# A nanobody against a Luteibacter DUF6984 protein

A tryptophan sits on one strand of this site, a broad aromatic side chain among acidic and aliphatic neighbours. It belongs to the target, a DUF6984 domain-containing protein from Luteibacter, whose sequence here may cover just one domain.

Target sequence: MRTLTAEERSLLLYLMRKAGLQRPTDTWLDERRVEDLRGDGVRSGFVLNKHADRDFDNLVSDVDFTDVDGIHVLASLFVDRNNNPYEVEIWKVDDTPLLVLPVFPNP

Starting nanobody (VHH): EVQLVESGGGLVQTGGSLRLSCTASGSILSLLMMGWYRQVPGTQYELVAGISYLGLTFYEDSVKGRFTISRDNAKNTLYLQMNSLKPEDTGMYYCAGKLRRRRFRSWGQGTQVTVSS

Backbone model:
Amino acid sequence: MRTLTAEERSLLLYLMRKAGLQRPTDTWLDERRVEDLRGDGVRSGFVLNKHADRDFDNLVSDVDFTDVDGIHVLASLFVDRNNNPYEVEIWKVDDTPLLVLPVFPNP
Amino acid sequence: EVQLVESGGGLVQTGGSLRLSCTASGSILSLLMMGWYRQVPGTQYELVAGISYLGLTFYEDSVKGRFTISRDNAKNTLYLQMNSLKPEDTGMYYCAGKLRRRRFRSWGQGTQVTVSS
Repeated sequence: MRTLTAEERSLLLYLMRKAGLQRPTDTWLDERRVEDLRGDGVRSGFVLNKHADRDFDNLVSDVDFTDVDGIHVLASLFVDRNNNPYEVEIWKVDDTPLLVLPVFPNP
Repeated sequence: EVQLVESGGGLVQTGGSLRLSCTASGSILSLLMMGWYRQVPGTQYELVAGISYLGLTFYEDSVKGRFTISRDNAKNTLYLQMNSLKPEDTGMYYCAGKLRRRRFRSWGQGTQVTVSS
């Protein structure tokens, strides 16, 4: 268990805003404990609530970006039945490891 | 597991058009992304175009403005409209689906596209 990196925080906030979800407080963000989705850091995503029903198929927003090697990456936000985020999956389209997670804009 | 069948390839002259189709034999609602990949003989696979579950599209730079990806969820079908074809577009084209939390698990058999000069 760990806290969000700055890049993961920016990604989560971006995806939540795109989905029309209420921005969490800074205290909530600072204290949120997460796990790597595949045990590889930011390379495959992160789990915000390991007790959520992960078969609940509520993908509410996504975003693409280009890694530093030019390869497209897709990030996807999943929420539970109460619209609480429980998972972000990050996938580079050639299945190679993500090199750099950028800082996403959150005005 | 979703099974994918590609069709629509063929021989066409430079400047011509083709429309590729990919029909899924299972639900596509579990796929985060569907896309078209191509392999030129002696090279690695490269993504040509993709469309996410929520409809976000993206393209390799060399095909932007010439190729259009689309999806018909009611028919479980993915399309690639290829216009202004060039000899360098020649290759085997594969439809692929990305399952949540998995590497690519579903590939079609491929459909050959050959663009003559």

All structures and binding effects below were computed, and none was measured. Numbering runs sequentially along each chain rather than following an antibody scheme.

In the starting model, the binder's CDR1 and CDR3 met that tryptophan, Trp91, and the nearby Glu89. CDR2 lay along the target's strand around Asp62, while framework residues Tyr37 and Leu47 met the target's Val93. Each round mutated the best design so far, called the reference, and was compared with it.

## CDR2 and the Asp62 strand

Round 1 combined Leu56Ile and Arg103Phe. The leucine had rested against the target's Asp62, Val63 and Asp64, while the CDR3 arginine only grazed its Arg38 and Asp95. The modelled interface was essentially unchanged, so the starting design remained the reference. Isoleucine kept the same partners, as might be expected from a similar size and chemistry, and phenylalanine stayed at the margin.

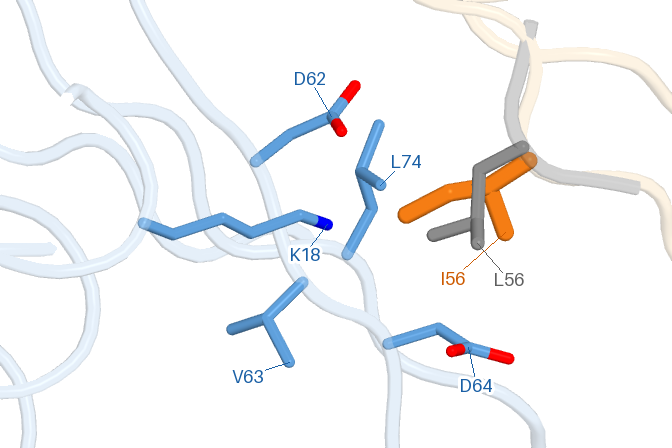
Leu56Ile near the target's Asp62, Val63 and Asp64, with the old side chain gray, the new one orange and target residues blue. These views use one predicted model apiece and draw its polar contacts as dashes; the text counts only contacts that most of the models share.

Round 2 tried Phe58Met, replacing a ring that lay against the target's His72 and Val93. The modelled interface improved, and this design became the reference. Methionine kept His72 and reached Asp64 and Leu74. Its flexible, nonpolar chain probably followed the surface of the strands more closely than a rigid ring could.

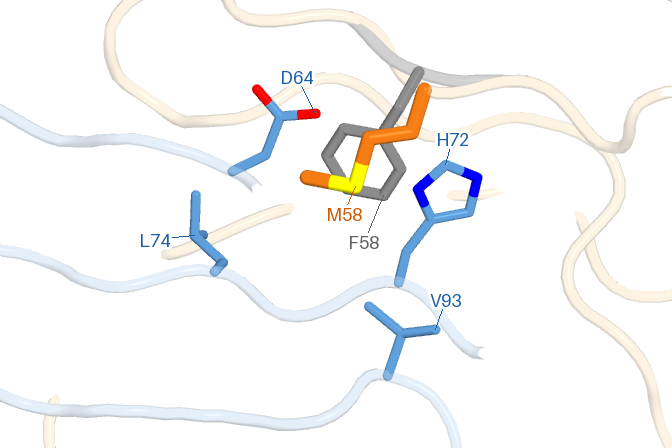
Phe58Met with the target's Asp64, His72, Leu74 and Val93.

Ser52Gln, in round 3, changed a residue that hydrogen-bonded to the target's Asp62 and touched its Leu74. The modelled interface deteriorated sharply. Glutamine kept Leu74 but lost the hydrogen bond, and the binder's Leu56 and Met58 also lost contacts. The longer side chain probably could not fit where serine had, and displaced its neighbours.

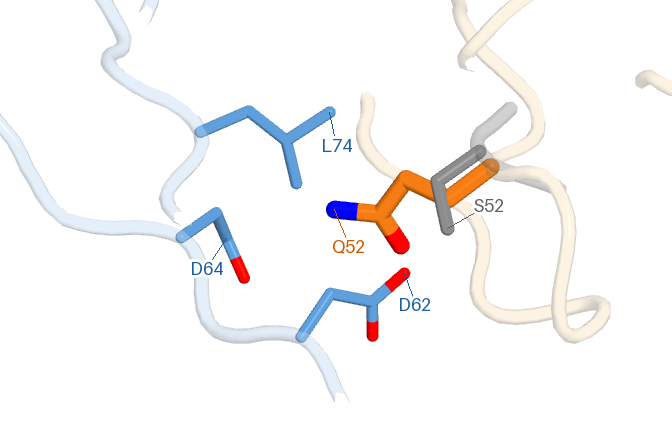
Ser52Gln beside the target's Asp62, Asp64 and Leu74.

Round 4 paired Leu54Phe with Leu56Lys. Between them, the leucines covered the target's Leu59 and its strand from Ser61 to Asp64. The pair made the modelled interface deteriorate. Phenylalanine added the target's Val60, but lysine retained only Asp64 and formed no salt bridge despite the nearby acids. Lost packing may explain the result, though neither mutation was isolated.

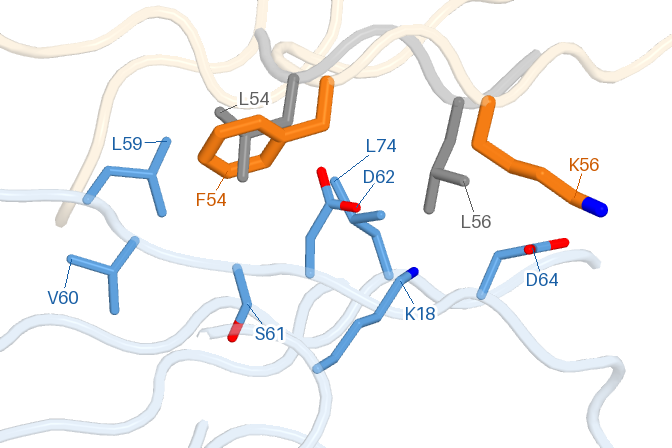
Leu54Phe and Leu56Lys along the target's Leu59 to Asp62 and Asp64.

In round 5, Tyr59Asp replaced a binder tyrosine that, in the reference, only brushed the target's His72. The modelled interface held steady, and the mutation was not kept. Aspartate was just as peripheral, suggesting that this side chain contributed little.

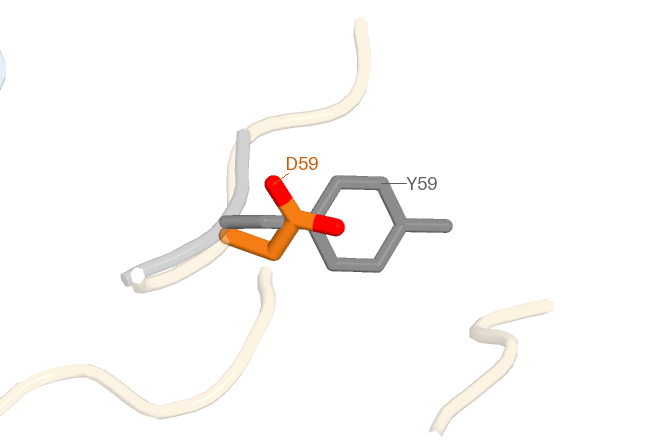
Tyr59Asp, with no target residue near enough to draw.

## Around Glu89, Trp91 and the flanking strands

Round 6 tested Lys98Ile in CDR3. The lysine formed a salt bridge with the target's Glu89 and leaned on Trp91, although it also lay near the like-charged Arg38. Here the modelled interface deteriorated. Isoleucine kept only Trp91, so the salt bridge was probably worth more than relief from any repulsion.

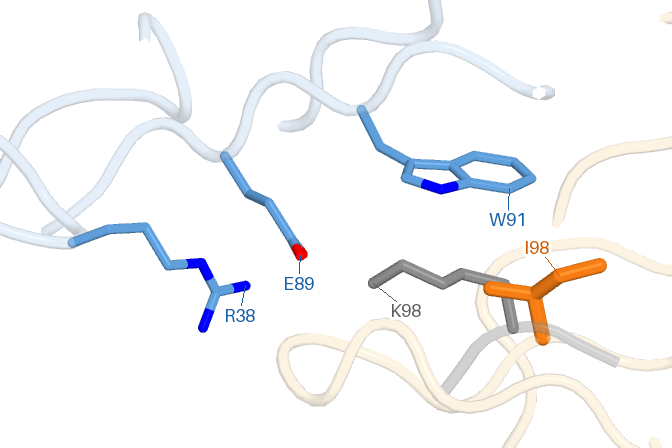
Lys98Ile among the target's Arg38, Glu89 and Trp91.

Tyr59Trp, in round 7, returned to the binder tyrosine at the edge of the target's His72. There was no appreciable change in the modelled interface, and the reference stood. The new residue hydrogen-bonded to His72 through its backbone, which requires no particular side chain. Neither a small acid nor a large ring had mattered here.

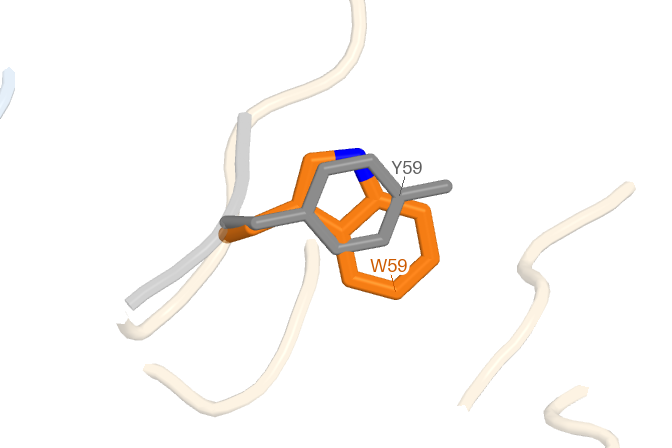
Tyr59Trp, with no target residue within drawing range.

Round 8 made Leu32Gly in CDR1, removing a side chain that contacted the target's Phe78 and Glu89. Without it, the modelled interface deteriorated. Glycine merely skimmed the target's Leu74, and the binder's Arg100 lost Phe78 too. The leucine had probably filled a gap and steadied nearby packing.

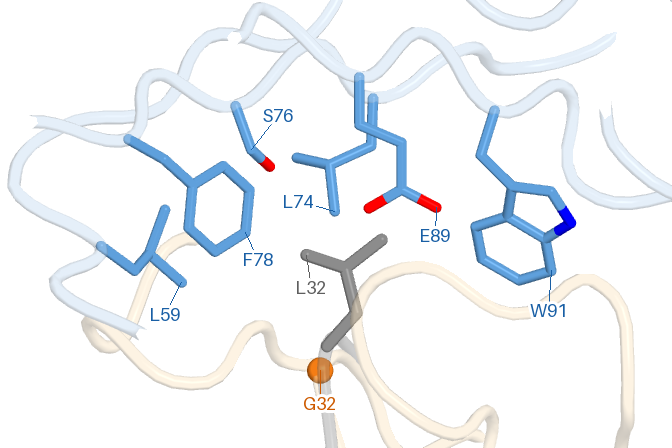
Leu32Gly facing the target's Leu74, Phe78 and Glu89.

Round 9 introduced Leu56Phe where the binder's leucine spanned the target's Asp62, Val63 and Asp64. A large deterioration of the modelled interface followed. Phenylalanine reached only Asp64, and the binder's Met58 came away from the target's Leu74. Taken with the isoleucine and lysine variants, this suggested a spot suited to a compact, branched aliphatic side chain.

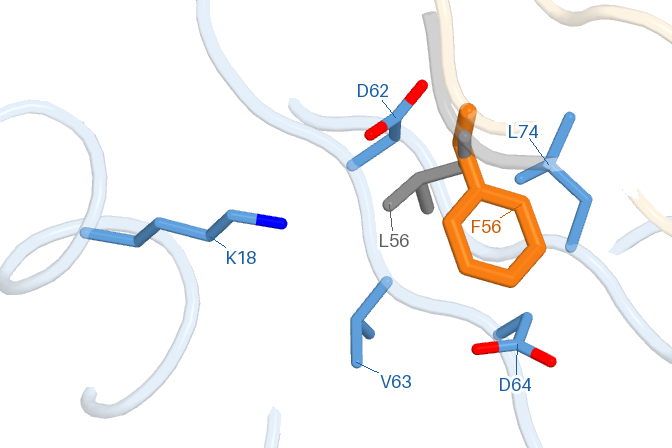
Leu56Phe against the target's Asp62, Val63 and Asp64.

## CDR1, CDR3 and the patch around the target's Phe56

Round 10 brought together Met33Phe and Arg100Pro. The methionine touched the target's Leu74, Trp91 and Val93, while the arginine contacted Phe78 and made a salt bridge with Asp57. With both mutations the modelled interface improved, and they were carried forward as the new reference.

Phenylalanine kept the methionine's partners, perhaps filling that hydrophobic patch more fully. Proline gave up the salt bridge and settled against the target's Phe56. The binder's Ser30 and Leu32 now met that ring too, and Leu32 also reached the target's Leu59. This new nonpolar cluster could explain the gain, but the credit cannot be divided between the mutations.

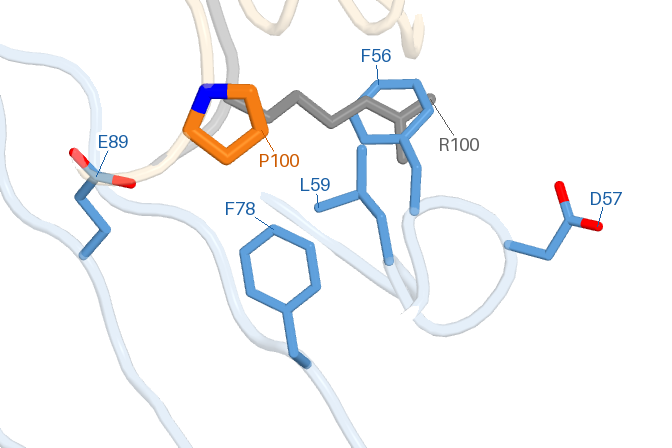
Arg100Pro near the target's Phe56, Asp57 and Phe78.

Round 11 combined Ser30Gly and Arg101Gly. The serine touched the target's Phe56. The arginine formed a salt bridge with the target's Glu87, lay against its like-charged Arg54, and made backbone hydrogen bonds to Arg38 and Glu89. The modelled interface stayed about level, and neither mutation was retained. Gly30 hardly reached the ring, but Gly101 preserved the backbone bonds. Those may have mattered more than the arginine side chain, whose attraction and repulsion perhaps cancelled.

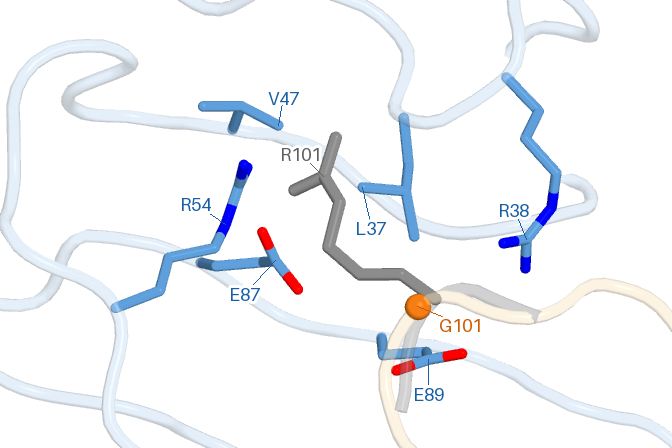
Arg101Gly with the target's Arg38, Arg54, Glu87 and Glu89.

Leu32Pro came in round 12, at a leucine now resting on the target's Phe56 and Leu59. The modelled interface deteriorated, with proline holding only Leu59. Like glycine, it probably lacked the reach this position needed, and it may also have constrained the loop.

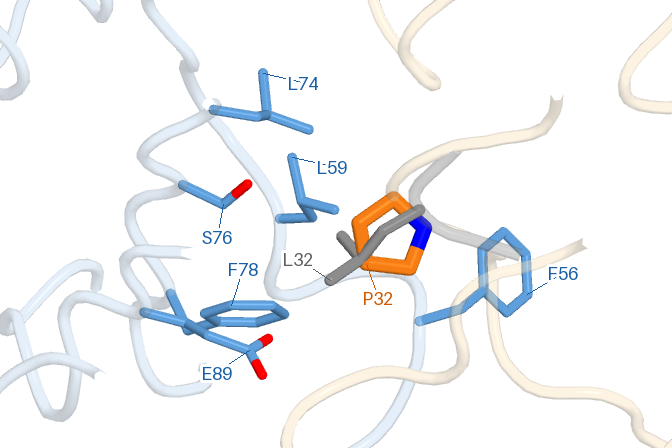
Leu32Pro beside the target's Phe56 and Leu59.

Round 13 changed adjacent CDR2 residues with Tyr53Asp and Leu54Phe. The tyrosine lay on the target's Phe56 and Leu59, and the leucine on its Leu59, Ser61 and Asp62. The result was a deterioration in the modelled interface. Phenylalanine gained the target's Val60 and a backbone hydrogen bond to Asp62, but aspartate lost Phe56. A charge beside this nonpolar patch is a plausible cause, although Leu54Phe had also appeared in an earlier losing pair.

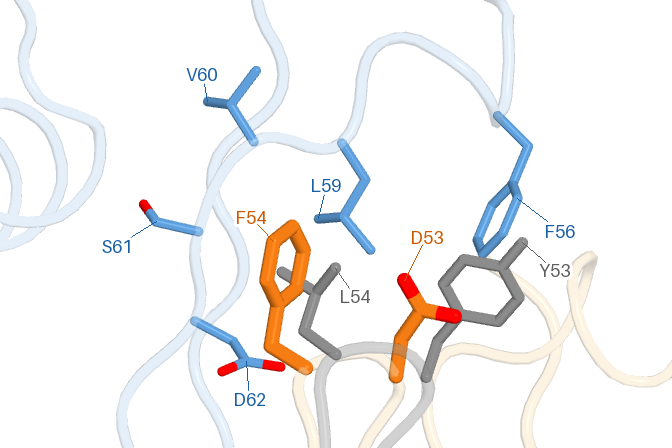
Tyr53Asp and Leu54Phe with the target's Phe56 and Leu59 to Asp62.

## The Glu87 edge, the Asp95 loop and the hydrophobic centre

Round 14 made Arg101Ile and Arg105Thr. Arg101 had its salt bridge to the target's Glu87 and backbone bonds to Arg38 and Glu89. Arg105 lay on the target's Trp91, hydrogen-bonded to the backbone of Val93 and Asp94, and paired with Asp95. The modelled interface deteriorated. Isoleucine found nonpolar contacts with the target's Leu37 and Phe78 but lost the Arg38 bond, while threonine made no stable contact. Either loss could have contributed.

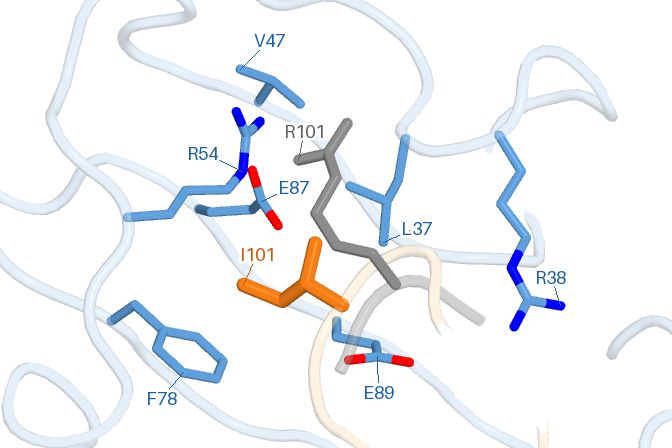
Arg101Ile among the target's Leu37, Arg38, Phe78, Glu87 and Glu89.

In round 15, Phe33Tyr accompanied Leu54Thr. The phenylalanine sat among the target's Leu74, Trp91 and Val93, and the leucine along its Leu59, Ser61 and Asp62. Together they caused the modelled interface to deteriorate. Tyrosine kept only Trp91, perhaps because its hydroxyl suited the nonpolar patch poorly. Threonine hydrogen-bonded to Asp62 but left Leu59, and the binder's Ser30, Leu32 and Tyr53 all lost the target's Phe56. The new polar contacts apparently did not repay the lost packing.

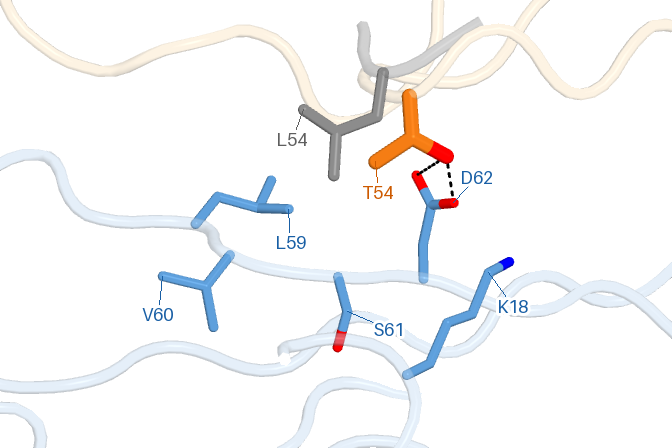
Leu54Thr near the target's Leu59, Ser61 and Asp62.

Round 16 tested Arg101Tyr alone, at the arginine linked to the target's Arg38, Glu87 and Glu89. Once more the modelled interface deteriorated. Tyrosine added the target's Leu37 and Phe78, but the backbone bond to Arg38 disappeared and the binder's Arg105 loosened its hold on the Asp95 loop. Since glycine had been tolerated without a salt bridge, the likelier problem was a bulky hydrophobic group shifting CDR3, which would also fit isoleucine.

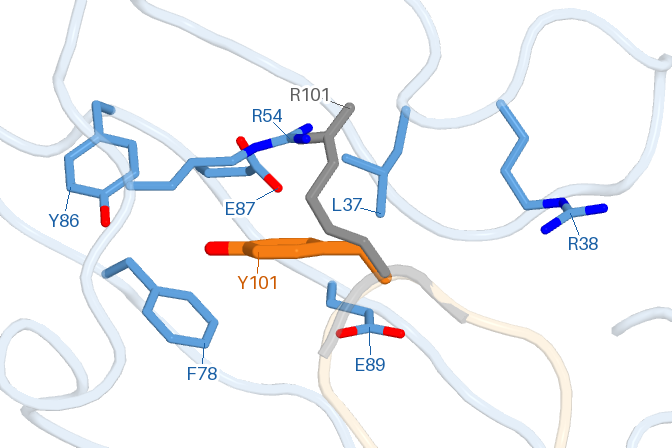
Arg101Tyr with the target's Leu37, Arg38, Arg54, Phe78, Glu87 and Glu89.

Round 17 paired Ser30Asp with Arg102Tyr. The serine touched the target's Phe56, while the arginine had only glancing contact with Arg38 and Glu89. The modelled interface deteriorated with this pair. Aspartate still met Phe56 and tyrosine stayed peripheral, so their own contacts explain little. Elsewhere, the binder's Leu32 lost the target's Phe56, and Arg105 lost hydrogen bonds.

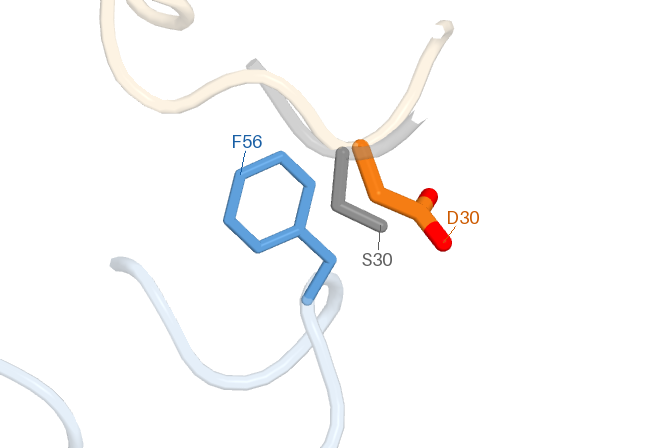
Ser30Asp next to the target's Phe56.

Phe33Leu and Phe104Trp made up round 18. Phe33 contacted the target's Leu74, Trp91 and Val93, and Phe104 its Asp95. In combination, the mutations led the modelled interface to deteriorate. Leucine no longer reached Val93, and tryptophan found no lasting partner. Tyrosine at position 33 had also lost Val93, hinting that spanning the whole patch mattered, though both variants came with a second mutation.

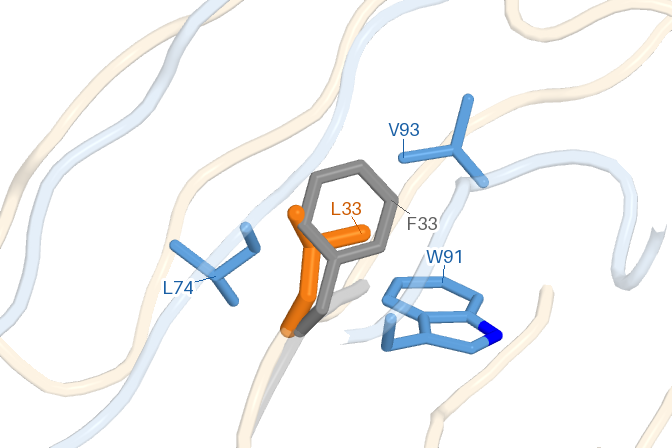
Phe33Leu facing the target's Leu74, Trp91 and Val93.

Round 19 combined Ser30Asp with Arg105Pro, altering the serine on the target's Phe56 and the arginine that engaged its Trp91 and Asp95 loop. The modelled interface deteriorated. Aspartate scarcely touched Phe56, proline had no stable contact, and the binder's Leu32 lost the target's Phe56 and Leu59. Removing the arginine's polar network was a likely cost, but the aspartate may have shared responsibility.

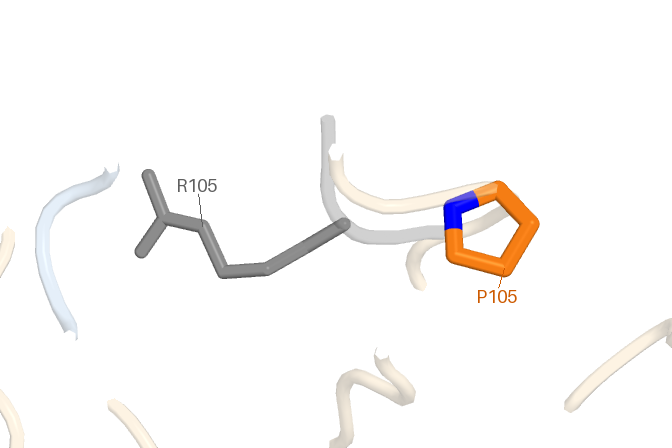
Arg105Pro, with the old binder overlaid on the new pose and no target residue near enough to draw.

## What the site asks of a binder

The best design was the reference from round 10, carrying Met33Phe, Phe58Met and Arg100Pro. Its modelled interface was confidently predicted and greatly improved over the start.

Final sequence: EVQLVESGGGLVQTGGSLRLSCTASGSILSLLFMGWYRQVPGTQYELVAGISYLGLTMYEDSVKGRFTISRDNAKNTLYLQMNSLKPEDTGMYYCAGKLPRRRFRSWGQGTQVTVSS

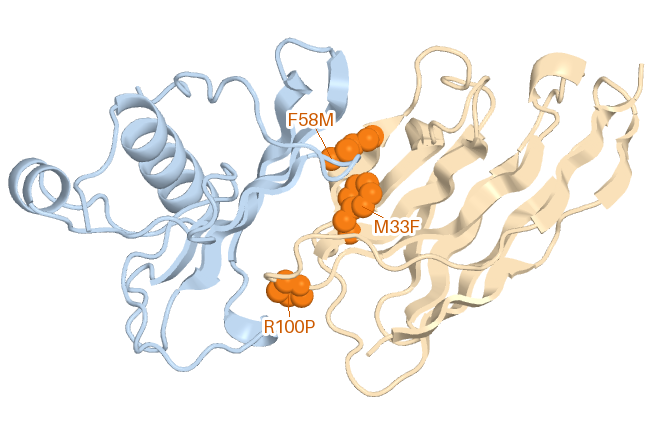
The final complex, with the target pale blue, the binder pale orange and side chains that differ from the start as orange spheres.

The predictions favored nonpolar coverage of two patches. Around the target's Leu74, Trp91 and Val93, they favored flexible methionine at binder position 58 and phenylalanine at 33. Around the target's Phe56 and Leu59, they favored the binder's Leu32, Tyr53, Leu54 and Pro100. The evidence for positions 33, 53, 54 and 100 came only from paired mutations.

Along the target's Asp62 strand, the models preferred a small hydrogen-bonding serine at binder position 52 and leucine or isoleucine at 56. Enlarging either side chain, to glutamine and phenylalanine respectively, brought the largest predicted losses. Positive charge was favored where the binder's Lys98 met the target's Glu89, and probably where Arg105 met Asp95. At binder position 101, the backbone hydrogen bonds seemed to matter more than the charge, while position 59 tolerated very different side chains.

The predictions argued against shortening the binder's Leu32, placing bulky hydrophobic residues at 101 and, less certainly, putting acids beside the target's Phe56. Added contacts tended not to help when existing packing or backbone bonds were lost along the way.